Interviewer: The target is probable prefoldin subunit 4 from Endopterygota: MAAKVASGTNKVFQNHDDVHISFEDQQRINRFAKHNARMDDFKAELETKRNELKSLEEALEEIELFDEDEDIPFLVGEVFLSHKLEKTQDMLKETKEQVLKEIAGVEAKAKVIKAEMDELKAHLYQRFGSNISLEAED

The starting binder is: GRVEVLDTKEITDDDGKKYTAYLLKDLDTGAYRIYLKDDDNDFRYFPFEFSKSLAEEVFSNLN

Predicted starting complex, target first:
């Protein structure tokens, strides 16, 4: 193949002295990158909280099976066990509610940031065209 | 992919967090990228591929 001339060439031909960006352009690029990093942080936080939620749901399921299968095998033990299980179940339910609220809060923040990122992306593509592309997608 | 480090510099974001910024050339695609590395070994990067001239200008304006 005789493509020696162009095979090492950049994607975009550089014109002499022609790429100067405004302060606002730089701010938009920087803001998009910062928001992208925040989205990554939100994704990691959500993964952690969803794993916590899964563990809480499994614990609640196990406690409910225990409750369904127990008769009164002994007077004092069953009474104390029932109070302890009920208290634990209430605490797990409260914790689950808190985790759900935290997930919803993070999701709401991520949605706002994603909307701003979409607006910034549209501006940057309009401004720079083929000089810029989003790394994960074209 | 394979990358060539063309330049580095230290920057501080608006929150006071410090990064090492890298200007990179992707040797497989020929595109230019900017990565930021913090002390926790987390790479935060500009999620863009740039032309050479745009990458150089963006990188030069980082502080």
């Amino acid at each position: 193949m005789a493509a020696k001339v162009a095979s090492g060439t950049n994607k975009v031909f550089q014109n002499h002295d022609d790429v100067h960006i405004s302060f606002e352009d730089q701010q938009r690029i920087n803001r998009f990158a910062k928001h992208n990093a925040r989205m990554d942080d939100f994704k990691a936080e959500l993964e952690t909280k969803r794993n916590e939620l899964k563990s809480l749901e499994e614990a609640l399921e196990e406690i409910e099976l225990f409750d369904e299968d127990e008769d009164i095998p002994f007077l004092v033990g069953e009474v104390f066990l029932s109070h302890k299980l009920e208290k634990t179940q209430d605490m797990l339910k409260e914790t689950k509610e808190q985790v759900l609220k935290e997930i919803a809060g993070v999701e709401a923040k991520a949605k706002v940031i994603k909307a701003e990122m979409d607006e910034l992306k549209a501006h940057l593509y309009q401004r720079f065209g083929s000089n810029i592309s989003l790394e994960a997608e074209d | 992919g394979r990358v060539e480090v063309l330049d580095t510099k230290e920057i501080t974001d608006d929150d006071g967090k410090k990064y090492t910024a890298y200007l990179l050339k992707d040797l497989d695609t020929g595109a230019y990228r900017i990565y930021l590395k913090d002390d926790d070994n987390d790479f935060r990067y500009f999620p863009f591929e740039f032309s050479k001239s745009l990458a150089e200008e963006v990188f030069s304006n980082l502080n």

Designer: The structures are models, so every effect on binding is a prediction.

Interviewer: The first step changes the binder with R44L and F48L. Strand residue R44 touches target A37 and forms a salt bridge with D41; loop residue F48 meets target F32, L124, I132 and L134. Is predicted binding better, worse or the same?

Designer: Worse. L44 reaches target A33 and A37 but cannot pair with D41, and the smaller L48 keeps only F32 and L134. Either loss could matter. The starting binder remains our reference.

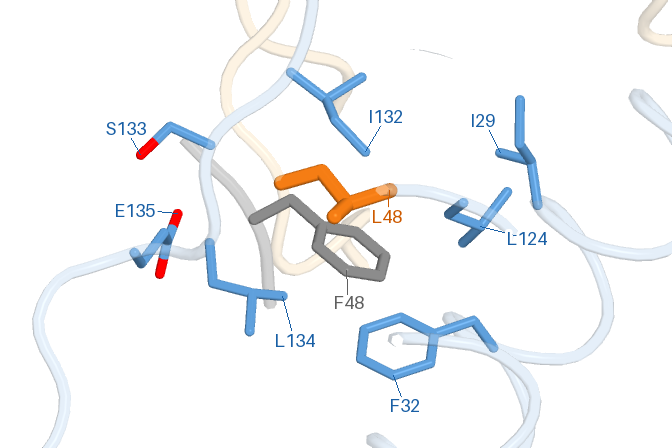
F48L near target F32, L124, I132 and L134, with the old side chain gray, the new orange and the target blue. These views use one predicted model apiece and draw its polar contacts as dashes; the text follows the consensus of the predictions, so the two can differ.

Interviewer: Next come T29Y, P47N, F50Y and S51D, all in loops. T29 grazes target K11 and F50 touches I132. P47 nestles against target F32, A33, N36 and L134, bonding to E135's backbone, while S51 hydrogen-bonds to N131. What do you anticipate?

Designer: A large predicted decline, with no reliable placement. Losing proline's rigidity may unsettle the loop, but no change is isolated.

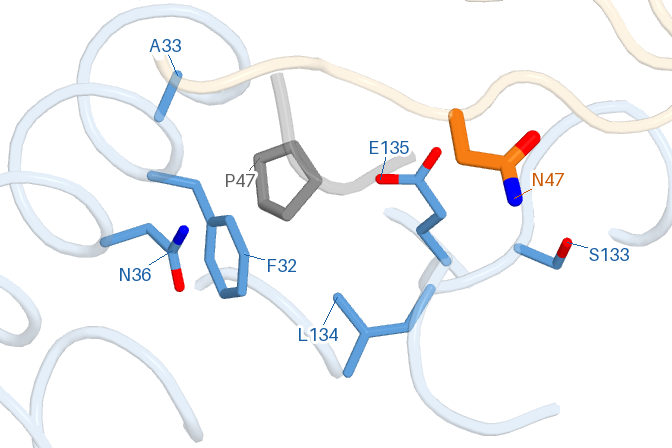
P47N overlaid on the reference pose, near target F32, A33 and L134.

Interviewer: Take R44E, Y45S, F50Y and E57K. Besides the contacts of R44 and F50, Y45 skims target A33, N36 and E135, and helix residue E57 touches I21. Claim: predicted binding is about equal. True or false?

Designer: False; it is far worse. Y50 and K57 keep their partners, and S45 makes a backbone hydrogen bond with target D40. But the binder moves, losing its salt bridges to target D41 and E135. E44 probably suits the acidic neighborhood poorly.

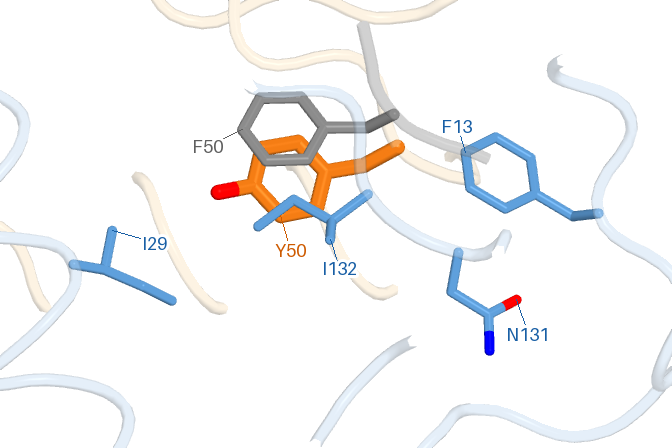
F50Y near target N131 and I132.

Interviewer: Consider K25R, F46Y, E49P and L54R. K25 has no lasting contact. F46 rests against target I29 and A33, and L54 against V19, F128 and N131. E49 pairs with target K11, touches E135 and bonds to S133's backbone. Better, worse or the same?

Designer: Far worse in prediction, without a dependable pose. Proline lacks a backbone hydrogen to donate, and arginine brings charge to a largely greasy patch; either could be responsible.

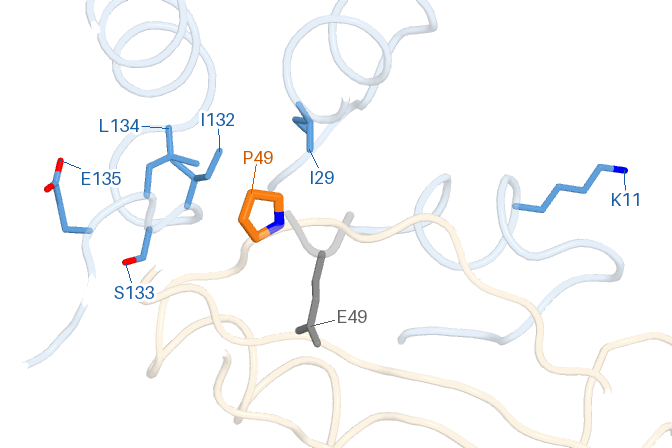
E49P near target K11, S133 and E135.

Interviewer: What would you expect from T29K and S53Q? T29 lies just beside target K11, and helix residue S53 touches V19.

Designer: Essentially no predicted change. K29 finds no partner. Q53 adds a hydrogen bond to target V19's backbone, perhaps merely replacing one with water.

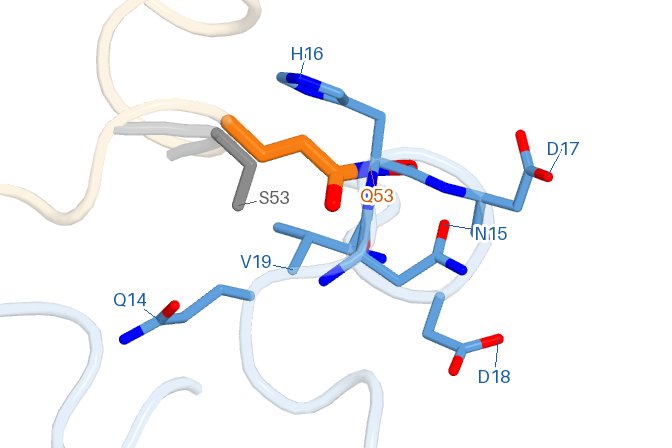
S53Q near target D17 and V19.

Interviewer: Now R44L, F46Y, E49L and E57Q, replacing residues that contact target D41, I29, K11 and I21, respectively. True or false: modelled binding stays about equal?

Designer: False; it is better, and this becomes the reference. Y46's hydroxyl adds a hydrogen bond to target N30, and Q57's amide bonds to the backbone of V19 and I21. L44 keeps target A37, and L49 keeps the S133 bond. The new bonds plausibly outweigh the lost salt bridges, though the credit is shared.

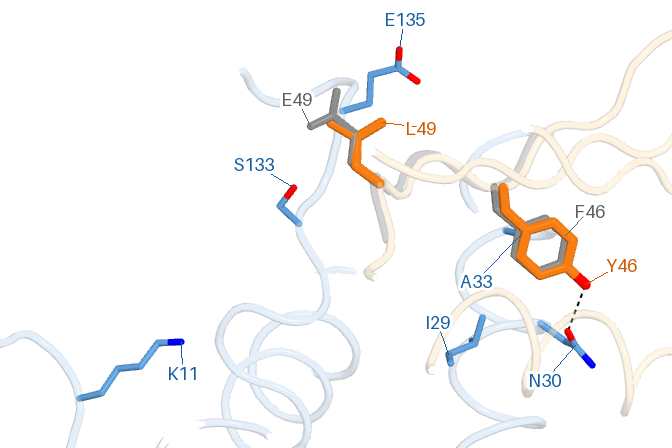
E49L and F46Y near target K11, N30, A33 and S133.

Interviewer: The next step is R33K, Y46L, F48I and Q57L. R33 pairs with target E135, Y46 and Q57 make those new bonds, and F48 fills the patch around target F32. How does it compare?

Designer: It is predicted to be far worse. The binder shifts, K33 disengages, L46 retains only target A33, and I48 loses I29 and L124. L57 touches target V19 and I21, but leucine side chains cannot hydrogen-bond, which probably hurts at both 46 and 57.

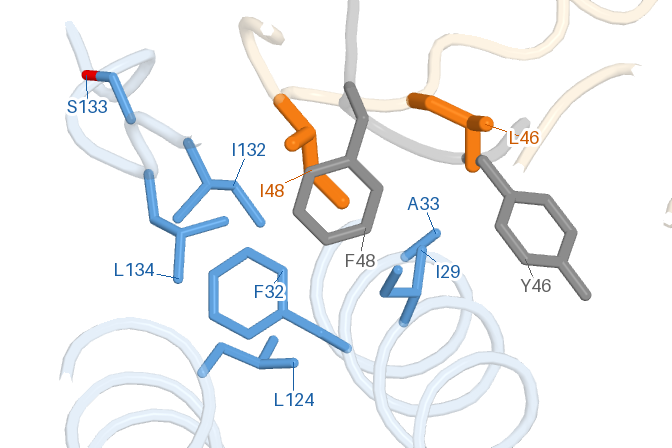
F48I and Y46L near target I29, F32 and A33.

Interviewer: And P47K, S53D, V58L and L62A? P47 sits against target F32, S53 now touches D17, V58 meets Q26 and I29, and L62 brushes Q26 and N30. What do you anticipate?

Designer: A steep predicted decline. D53 stays by target D17 and L58 reaches I21, but K47 and A62 hold nothing in the altered pose. A flexible, charged lysine likely substitutes poorly for the compact proline.

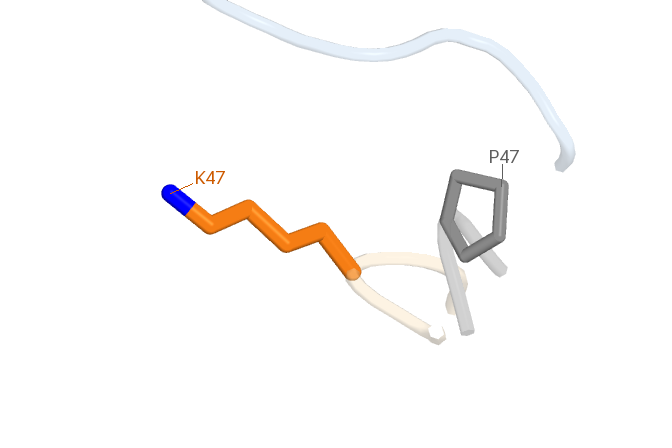
P47K with the reference overlaid on the variant's pose, and no target residue near enough to draw.

Interviewer: Try F48L, L49N, F50L and L62F. The old residues meet target F32, S133 and I132, respectively, with L62 skirting Q26. Claim: predicted binding is about equal.

Designer: False; it is far worse. L48 leaves the hydrophobic patch for target S133, E135 and A136. N49 and L50 keep S133 and I132, and F62 stays peripheral. Binder P47 and R33 lose their bonds to target E135, suggesting a disrupted loop.

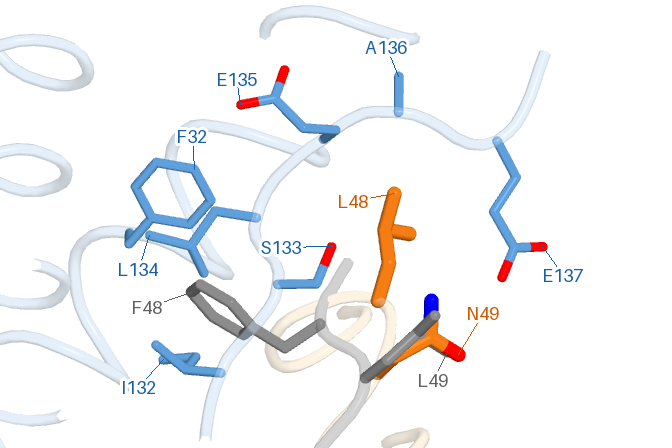
F48L and L49N near target S133, E135 and A136.

Interviewer: Now L44R, Y46F, L49E and L54A. L44 touches target A37, Y46 bonds to N30, L49 lies along S133 and E135, and L54 contacts F128, N131 and I132. Better, worse or the same?

Designer: Worse, by prediction. R44 regains target D41, but F46 loses N30, E49 sits near the like-charged E135, and A54 hardly reaches the target. Repulsion and lost contacts may both contribute.

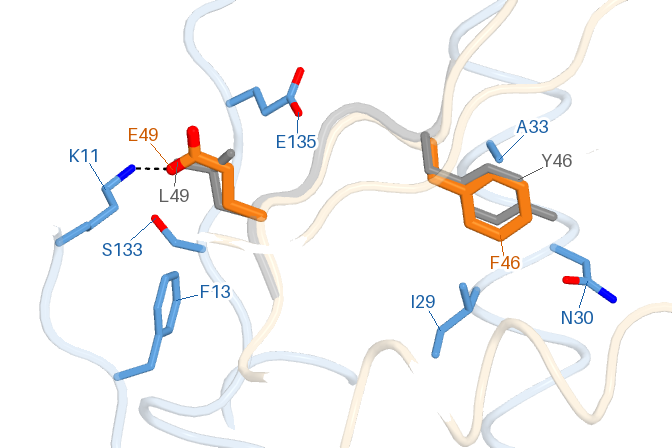
L49E and Y46F near target N30, S133 and E135, with the reference overlaid on the variant's pose.

Interviewer: What would you expect from Y45L and F48Q? Y45 only skims the target, while F48 contacts its I29, F32, L124, I132 and L134.

Designer: A predicted improvement, and a new reference. L45 grazes target A33, and Q48 trades the hydrophobic contacts for a backbone bond with S133. The binder resettles, with R33 pairing with target E137 and L44 touching A33 and K34. The rearrangement may help, but the contacts alone don't explain the gain.

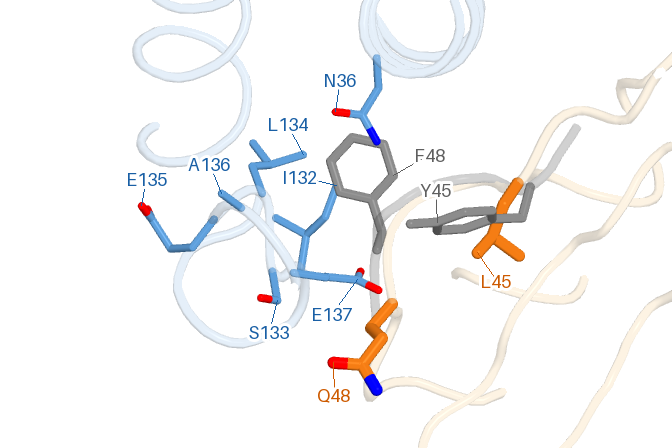
F48Q and Y45L near target N36, S133 and L134.

Interviewer: Take T29K and Q48L. T29 is now free, and Q48 has that S133 bond. True or false: modelled binding is about equal?

Designer: False; it is worse. K29 stays free, while L48 turns to target F32 and L134, and binder P47 loses its hold on I132 and L134. T29K belonged to a neutral pair earlier, so I suspect leucine pulls the loop into a poorer arrangement.

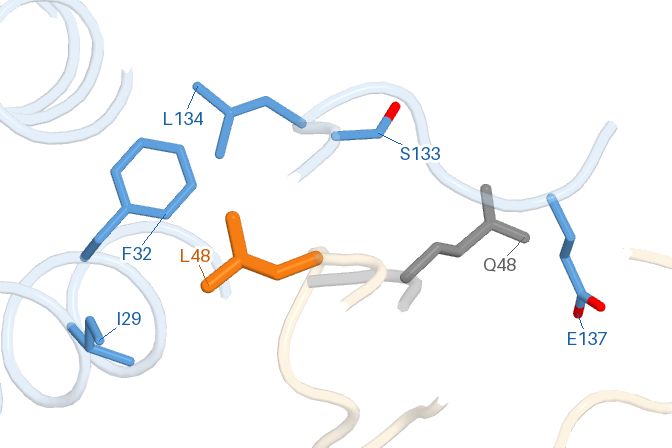
Q48L near target F32, S133 and L134.

Interviewer: Next are L44R, Y46F, L49E and Q57E. The old residues engage target K34, N30, I132 and the V19 and I21 backbone, respectively. Better, worse or the same?

Designer: Far worse in the models. The binder moves, and R44 reaches target A37 without a salt bridge. F46 and E57 lose their hydrogen bonds, and E49 bonds to target S133 but approaches acidic E137. These reversions support the earlier gain as a group.

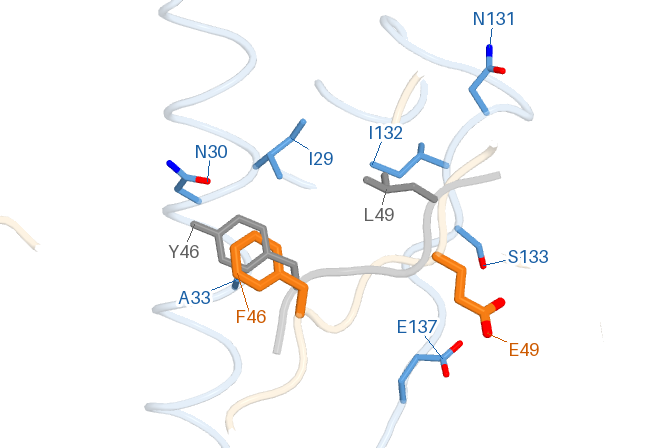
Y46F and L49E near target N30, S133 and E137.

Interviewer: What do you anticipate from L45F, Y46S, L49F and N61L? L45 brushes target A33, Y46 spans I29, N30 and A33, L49 touches I132, and N61 hydrogen-bonds to Q26.

Designer: A large predicted decline, with no trustworthy pose. Serine is probably too short to replace tyrosine, and L61 lacks a polar side chain for target Q26.

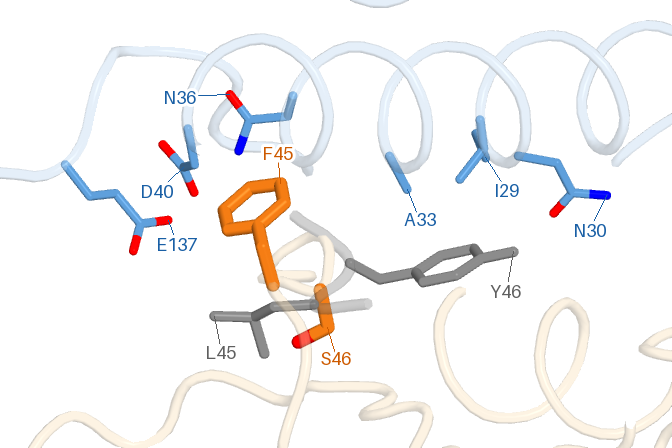
L45F and Y46S overlaid on the reference pose, near target I29, N30 and A33.

Interviewer: Try T29K and S53Q on this reference, where T29 is free and S53 grazes target D17. Claim: predicted binding is about equal.

Designer: True. K29 stays unengaged, and Q53 again bonds to target V19's backbone. An extra bond at the edge apparently adds little.

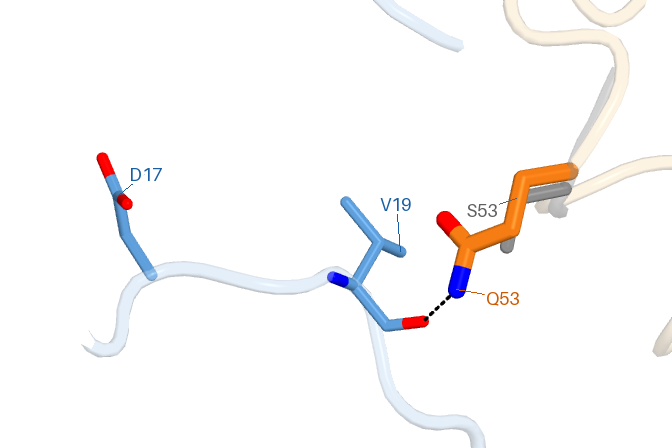
S53Q near target D17 and V19.

Interviewer: Consider R33K, L44F, Y46K and F50M. R33 pairs with target E137, L44 touches A33 and K34, and Y46 bonds to N30. F50 lies along target N131, I132 and S133, bonding to N131's backbone. How does it compare?

Designer: Far worse in prediction, with no convincing placement. Losing two aromatic rings may remove much of the fit, although the cause is unresolved.

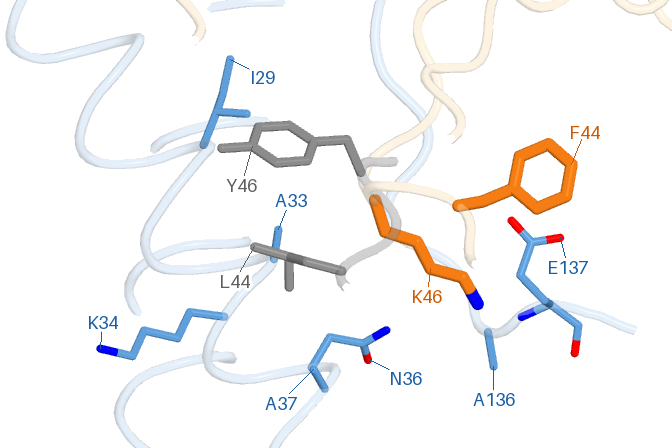
Y46K and L44F near target I29, A33 and K34.

Interviewer: Which design comes out best, and what does this target want?

Designer: The best predicted binder carries R44L, Y45L, F46Y, F48Q, E49L and E57Q: GRVEVLDTKEITDDDGKKYTAYLLKDLDTGAYRIYLKDDDNDFLLYPQLFSKSLAEQVFSNLN

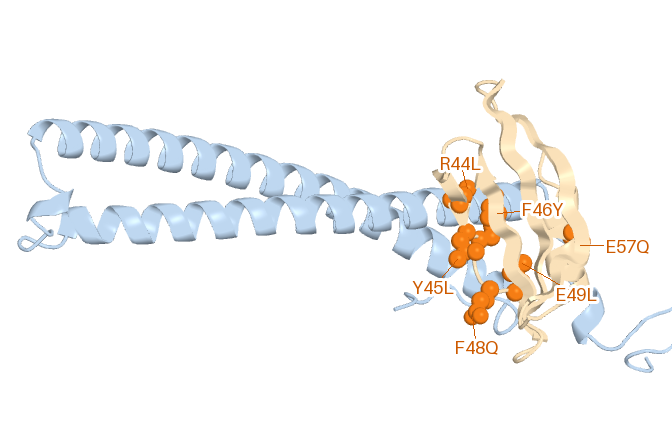
The final complex, with the target pale blue, the binder pale orange and changed side chains as orange spheres.

Designer: The predictions favor nonpolar contact backed by well-placed hydrogen bonds. Against the target's helix, that means leucine at binder 44, tyrosine at 46 reaching target N30, and proline at 47 beside target F32. Binder Q48, L49 and F50 follow the target's N131 to S133 loop, with backbone bonds from 48 and 50, while binder R33 pairs with target E137.

The binder's helix offers hydrophobic L54 and V58 to target F128 and I29, and the amides of Q57 and N61 to the target's V19 and I21 backbone and Q26.

The predictions disfavor leucine at binder 48, acid at 49, and replacing P47 or Y46. Because the changes came in groups, each single-position preference remains an inference.